Researcher: The target is a DUF4767 domain-containing protein from Liquorilactobacillus, and the binder is a nanobody. Residues are counted straight along each chain, not by an antibody scheme.

Target sequence: MSEDILFNPGQAIASSYDYHSAYVAAQIYHQKSNHELLLVKDKNDKKMYYVFDSASLENHSQLNQKFQLIKRI

Starting nanobody, the first reference: QVQLQESGGGLVQAGGSLRLSCAASAATIRNYIMGWYRQAPGKERAAAAAADQDGVTYAADSVKGRFTISRDNAKNTVYLQMNSLKPEDTAVYYCAAFRISRFFRIYWGQGTQVTVSS

The predicted pose of the binder on its target:
Amino acid sequence: MSEDILFNPGQAIASSYDYHSAYVAAQIYHQKSNHELLLVKDKNDKKMYYVFDSASLENHSQLNQKFQLIKRI
Amino acid sequence: QVQLQESGGGLVQAGGSLRLSCAASAATIRNYIMGWYRQAPGKERAAAAAADQDGVTYAADSVKGRFTISRDNAKNTVYLQMNSLKPEDTAVYYCAAFRISRFFRIYWGQGTQVTVSS
């Protein structure tokens, strides 16, 4: 089984093909929640960006297998 | 589907001010993050400022303290007040609307040109 079971993109707070809009979404979400967020790029779909809440991730090592960390917010 | 139309662009001297407007139709802006993006010649479009439905704002470091975004839900319009303009602020400015969701679509306006002369 692929890593999809351990790190489901459906757990993302936001996703977009547009980096800057995903970044803005992460900044706004962080300001409202004060949660640490991870802005990542999909290694397989190089045009897709995701925003995850660091506290709701169970296994950050799976993140590194599927995603490239772009920015911690 | 929200439709967006920018206005208020033009030529202004460095140090000057300009106010952009973005009128929305076909949907209320109350449900959207509204943003201003800009694209300078030869560069990719980048976010300058944004405001969510609750008034939480974002501004890029290059424009912090100079640009202020505001919303008027009654007029279904979002504004960008640009002060202390610099030649490097020269760009086409686009209004955008989106919501935070697992996957979101961005609705774009057609853009308005801002030119800052030295």

Every structure and every effect on binding discussed here comes from computation, not from measurement.

Researcher: The first round is V56->Q, in CDR2. What does V56 do before the change?

Modeller: V56 rests against Q31 and K32 of the target, on one of its helices. With glutamine there, the modelled interface deteriorates, so the reference keeps V56. The model no longer places residue 56 with confidence, so there are no new contacts to read. A plausible reason is that valine's compact, nonpolar surface suits the carbon chains of Q31 and K32 better than a longer polar group does.

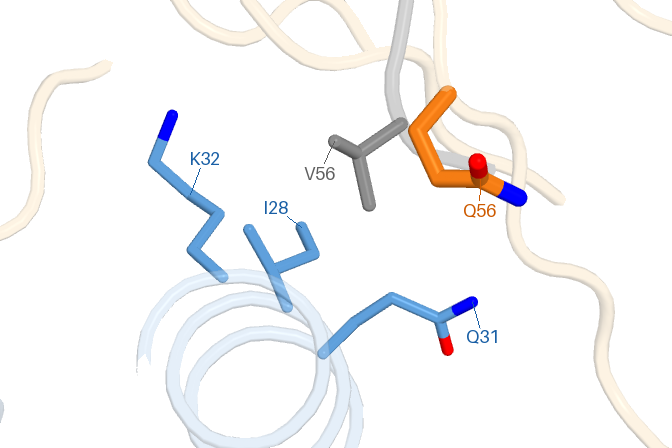
V56->Q, with target residues I28, Q31 and K32; the old side chain is gray, the new one orange and the target blue. Only one of the repeated predictions is pictured each time, with dashes for its possible hydrogen bonds; the discussion ignores those that don't recur across predictions.

Researcher: Next door is T57->L. Does T57 use its side chain on the target?

Modeller: Not in the listed contacts: its backbone hydrogen-bonds to the target's Q31. The substitution is predicted to be deleterious, and T57 stays. Leucine's position is not confidently modelled, so the fate of that hydrogen bond is unclear. Leucine is larger than threonine and has no polar group, which may fit poorly beside a polar residue such as Q31.

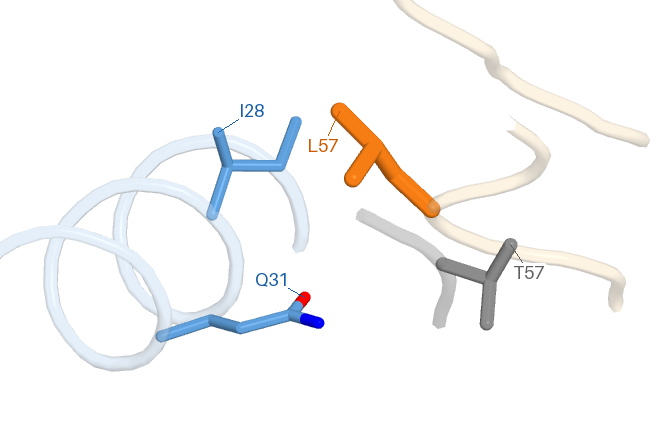
T57->L in CDR2, with target residues I28 and Q31.

Researcher: Moving to CDR3, the round is F104->V. What would the smaller side chain give up?

Modeller: F104 covers A14, S15, S16 and S21 of the target, and its backbone pairs with the backbone of S15. Predicted binding is about the same with valine, and the reference does not change. V104 keeps the backbone pairing but touches only S15 with its side chain. The likely reading is that the retained backbone bond, plus some nonpolar contact, offsets the loss of the large ring.

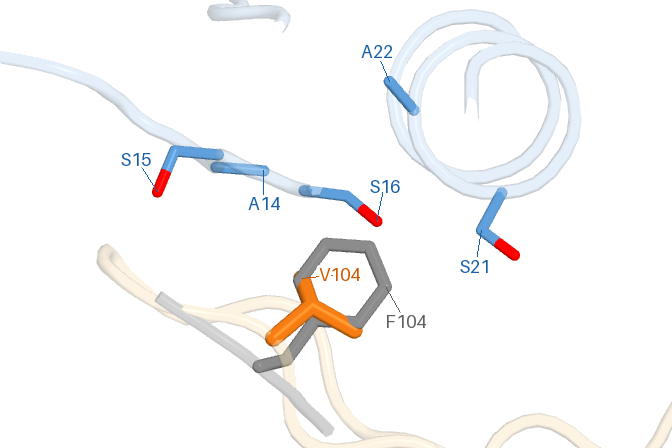
F104->V in CDR3, with target residues A14, S15, S16, S21 and A22.

Researcher: Then Y58->K, back in CDR2. Which part of the target does Y58 face?

Modeller: The helix again: Y58 lies against the target's Y23, V24 and Q27. Predicted binding is weaker with lysine, and Y58 is retained. The model does not settle on a position for K58. Lysine lacks an aromatic ring and brings a charge, so it is probably a poor replacement on a patch that includes Y23 and V24.

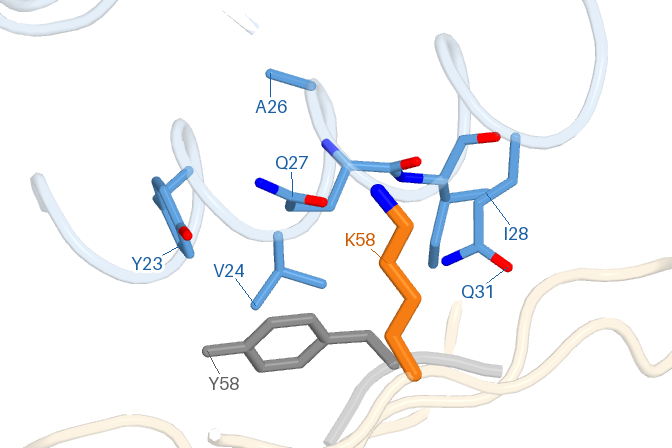
Y58->K, laid onto the earlier design's pose, with target residues Y23, V24, A26, Q27, I28 and Q31.

Researcher: The next round combines D52->G/Y58->T/F98->Q. What are the three original residues doing?

Modeller: D52 touches I28 and forms a salt bridge with K32, Y58 covers Y23, V24 and Q27, and F98 in CDR3 sits against S21 and V24. All of those partners are on the target. Together, the substitutions make the modelled interface deteriorate, and none is carried forward. No confident placement emerges for any of the new residues. The set removes a negative charge and two aromatic rings, a reasonable cause for the loss, but this round cannot divide the blame.

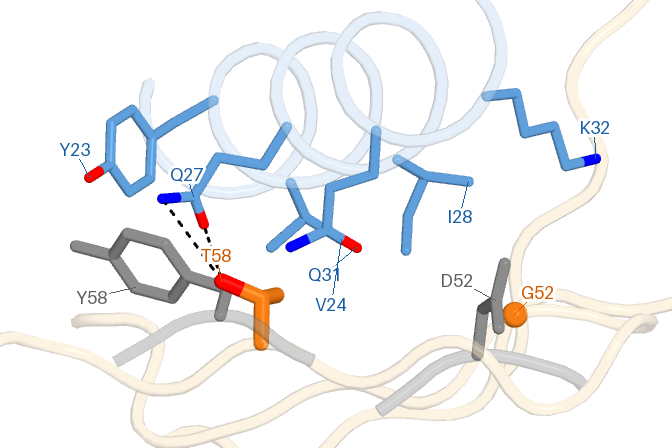
D52->G and Y58->T, with target residues Y23, V24, Q27, I28, Q31 and K32.

Researcher: F98 is then changed alone, F98->K. What happens when its ring against S21 and V24 is replaced by a charged chain?

Modeller: The substitution is predicted to be strongly deleterious, a much larger setback than the plain losses so far. F98 remains in the reference. K98 has no reliable modelled position. The probable problem is a charged side chain where a nonpolar one had been resting on V24.

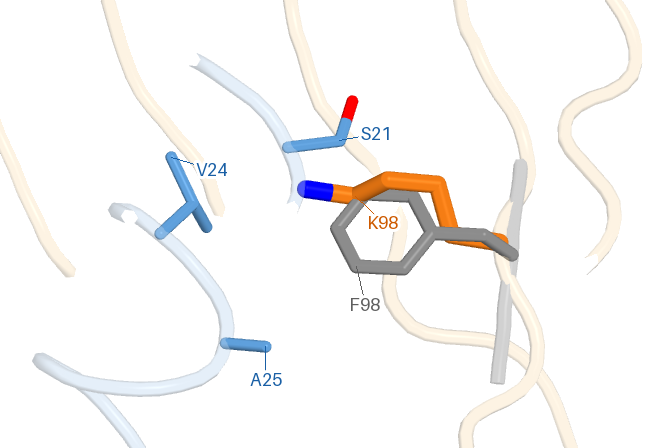
F98->K, laid onto the earlier design's pose, with target residues S21, V24 and A25.

Researcher: Now R102->P, also in CDR3. R102 looks well connected, doesn't it?

Modeller: It is. Its side chain hydrogen-bonds to the backbone of the target's G10, and its own backbone bonds to S15, including a backbone-to-backbone pairing. Even so, the modelled interface improves with proline, and P102 enters the reference. The new residue makes only slight contact with A12, I13, A14 and S15, and the listed hydrogen bonds are gone. The contacts therefore don't explain the gain. Proline is rigid, so a steadier loop is one possibility, but no more than that.

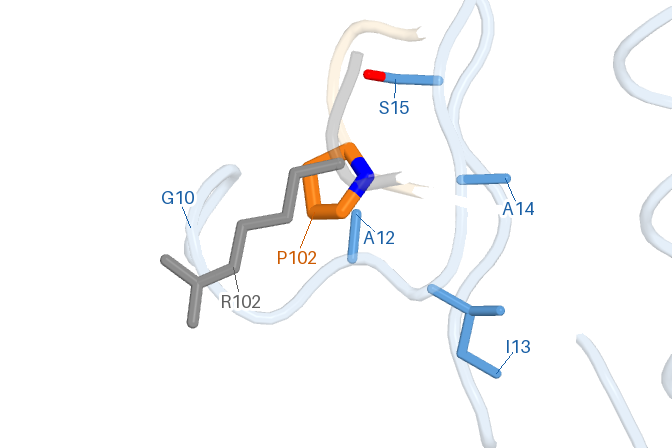
R102->P, with target residues G10, A12, I13, A14 and S15.

Researcher: With P102 in place, position 104 is revisited: F104->M. The phenylalanine still covers A14, S15, S16 and S21 and pairs with S15 through its backbone. How does methionine compare?

Modeller: Predicted binding is stronger, and M104 joins P102 in the reference. Methionine keeps all of those contacts, including the backbone pairing, and adds A25 on the target helix. Elsewhere, D52 gains contact with K32, while I106 loses D18. Methionine's long, flexible, nonpolar chain may simply reach more of this surface than phenylalanine's ring, and more than valine could.

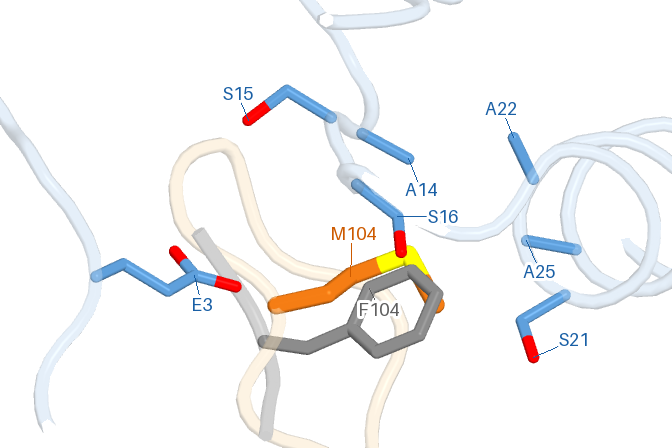
F104->M, with target residues E3, A14, S15, S16, S21, A22 and A25.

Researcher: Position 57 comes back too, as T57->S. Its backbone bond to Q31 is still the contact at stake?

Modeller: Yes, and the substitution is predicted to be neutral. The reference keeps T57. Serine preserves the backbone hydrogen bond to Q31, and F103 picks up a contact with the target's P9. Serine is small and polar like threonine, which probably explains why so little changes here, in contrast to leucine.

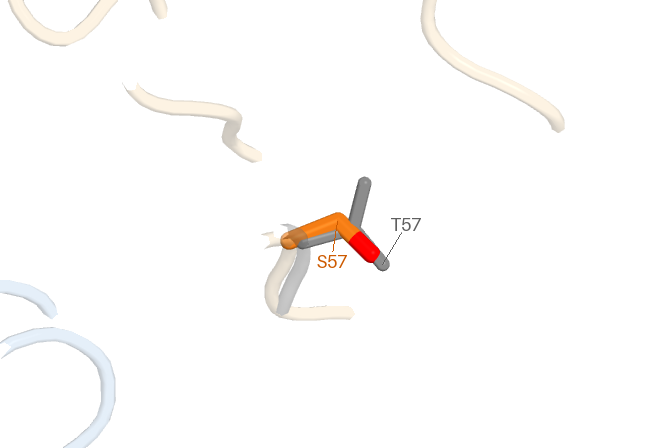
T57->S in CDR2, with no target residue close enough to be drawn.

Researcher: Next is D52->G by itself. In the current reference D52 touches I28 and K32 and holds its salt bridge to K32. Can D54 cover for it?

Modeller: Apparently not fully. The modelled interface deteriorates, and D52 is kept. G52 only grazes I28. D54 gains contact with K32, but V56 loses its own contact there. Glycine has neither a charge nor a side chain, so losing the salt bridge to K32 is the likely cost.

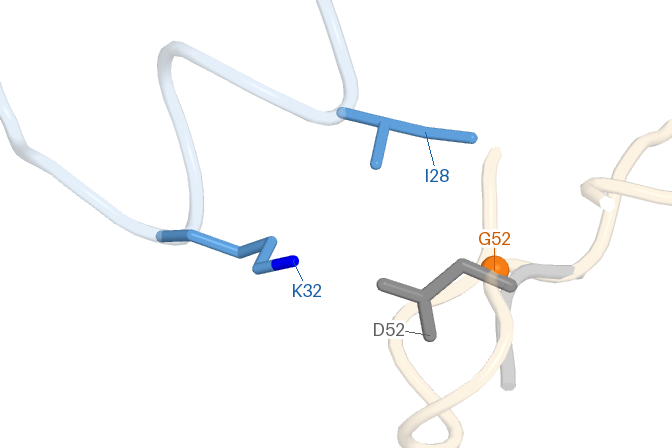
D52->G, with target residues I28 and K32.

Researcher: R105->K is a milder change, one positive residue for another in CDR3. Does R105 contact the target at all?

Modeller: It has no lasting contact there. Predicted binding is essentially unchanged, and R105 stays. K105 makes no steady contact either, although D52 no longer touches K32 with its side chain surface. With the charge preserved and no direct role at the interface, a flat result is unsurprising.

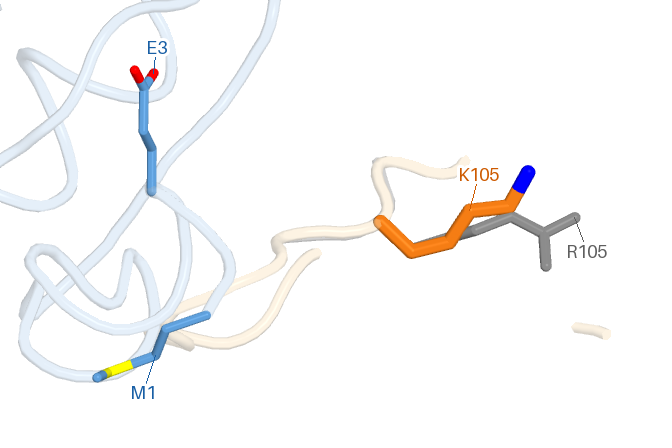
R105->K, with target residues M1 and E3.

Researcher: And R105->L, which removes that charge altogether from the same contact-free position?

Modeller: This substitution is also predicted to be neutral, and the reference is again unaltered. L105 finds no steady partner on the target, and the same D52 contact with K32 drops out. Since both lysine and leucine leave the prediction level, the charge at 105 seems to matter little.

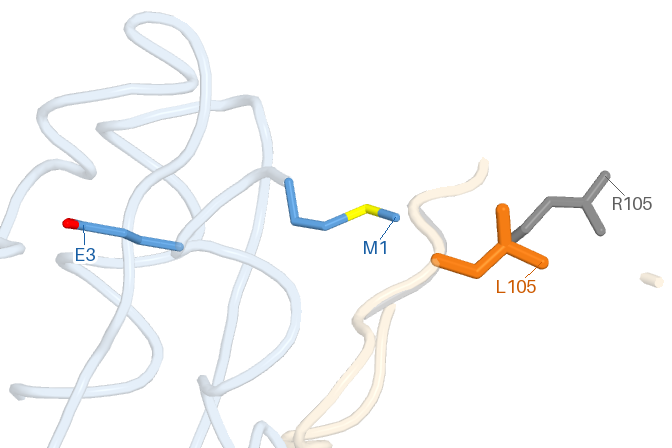
R105->L, with target residues M1 and E3.

Researcher: M34->V moves to CDR1. What does M34 contribute?

Modeller: Nothing directly, since it has no steady target contact. The modelled interface holds level, and M34 remains. V34 does not reach the target either. One nonpolar residue replaces another away from the contact surface, so a small effect is plausible.

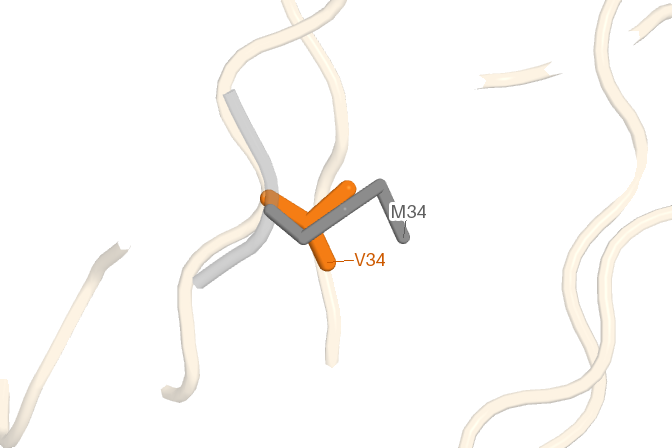
M34->V in CDR1, with no target residue close enough to be drawn.

Researcher: Another combined round: I33->V/T57->S/S101->G. What do these three hold?

Modeller: I33 in CDR1 rests on I28, T57 bonds to Q31 through its backbone, and S101 in CDR3 pairs backbone to backbone with S15. The combination is predicted to be beneficial, so V33, S57 and G101 all enter the reference. V33 still meets I28, and S57 keeps the bond to Q31. G101 now pairs with the backbones of both I13 and S15, and F103 gains backbone hydrogen bonds to S15. I100 gains I28 but loses I13 and Y29, and D52 loses its surface contact with K32. Glycine's flexibility could help the loop settle along the target strand, but the three changes are not separated. T57->S alone was neutral in the earlier reference.

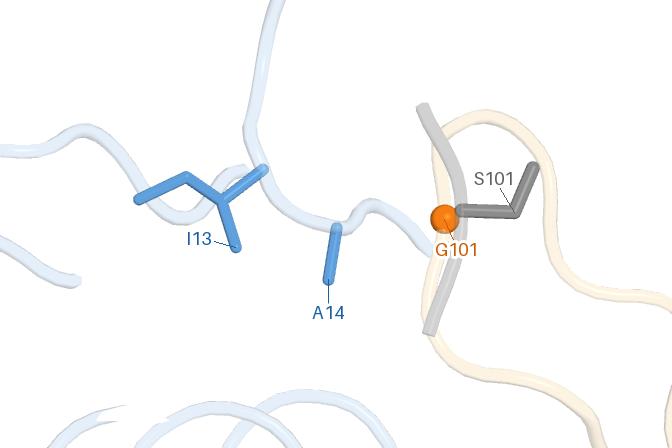
S101->G, with target residues I13 and A14.

Researcher: F98 is tested again, this time as F98->S. In this reference the phenylalanine touches V24. Is a small, uncharged residue acceptable?

Modeller: Predicted binding is far weaker, and F98 is kept. S98 has no steady contact with the target. The damage spreads to the framework: Y37 loses both its hydrogen bond and its surface contact with S21, and A46 comes away from H20. R45 gains a backbone hydrogen bond to H20. Serine is too small and polar to replace the ring's nonpolar contact, which is consistent with the lysine result: avoiding charge is not enough.

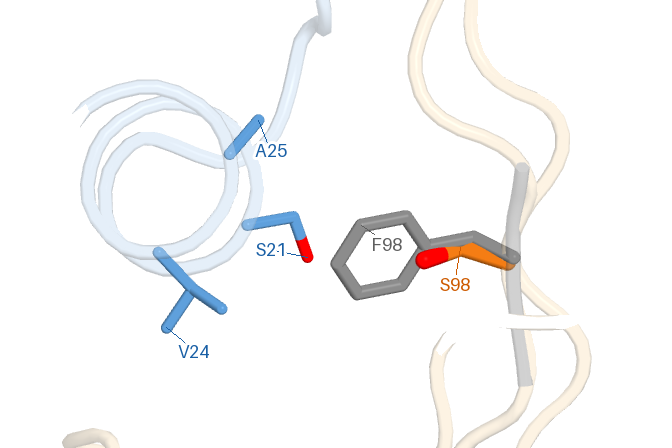
F98->S, with target residues S21, V24 and A25.

Researcher: The last round is V56->Y/M104->L/I106->V. What is in place before it?

Modeller: V56 touches I28, Q31 and K32. M104 covers S21 and A25 and pairs with S15 through its backbone, while I106 sits on S21. As a set, the substitutions are predicted to be deleterious, and the reference stands. Y56 loses I28, L104 keeps the S15 pairing but swaps S21 and A25 for S16, and V106 hardly reaches S21. Y37 also loses S21, though F98 gains A25. Poorer side chain coverage around S21 is a likely factor, but no single change can be held responsible.

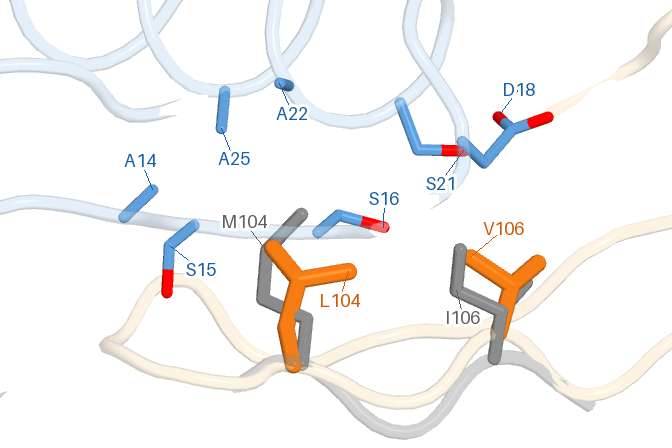
M104->L and I106->V, with target residues A14, S15, S16, D18, S21, A22 and A25.

Researcher: Which design finishes as the best?

Modeller: The reference carrying I33->V, T57->S, S101->G, R102->P and F104->M. Its interface is modelled with confidence, and its predicted binding is far stronger than the starting design's.

Final nanobody: QVQLQESGGGLVQAGGSLRLSCAASAATIRNYVMGWYRQAPGKERAAAAAADQDGVSYAADSVKGRFTISRDNAKNTVYLQMNSLKPEDTAVYYCAAFRIGPFMRIYWGQGTQVTVSS

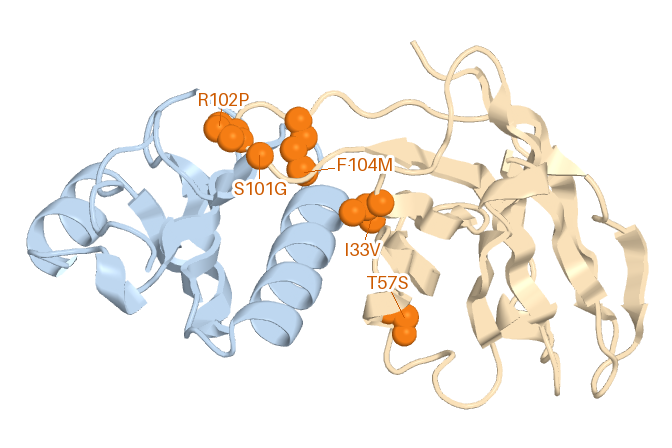
The whole final complex, with the target pale blue, the binder pale orange and the side chains that differ from the start shown as orange spheres.

Researcher: What, then, does this target want from a binder?

Modeller: The predictions favor a nonpolar, aromatic anchor at 98 against V24: lysine and serine each cost a great deal there. Tyrosine at 58 suits Y23, V24 and Q27, and lysine is a poor substitute. At 52, an acidic side chain should face K32, since glycine alone is worse even with D54 nearby.

At 56, compact and nonpolar valine is favored over glutamine; tyrosine is doubtful, having been seen only in a losing combination. Position 57 accepts threonine or serine, with its backbone bonded to Q31, but not leucine.

Along the target strand, the predictions favor backbone pairing with S15 and a flexible nonpolar side chain at 104. Methionine beats phenylalanine there, valine merely matched phenylalanine, and leucine remains unresolved. Proline at 102 helps for reasons the contacts don't show. Glycine at 101 and valine at 33 belong to a winning set, so their separate worth is unknown. Positions 34 and 105 look permissive for the changes seen. The main things to avoid are losing the ring at 98 and the negative charge at 52.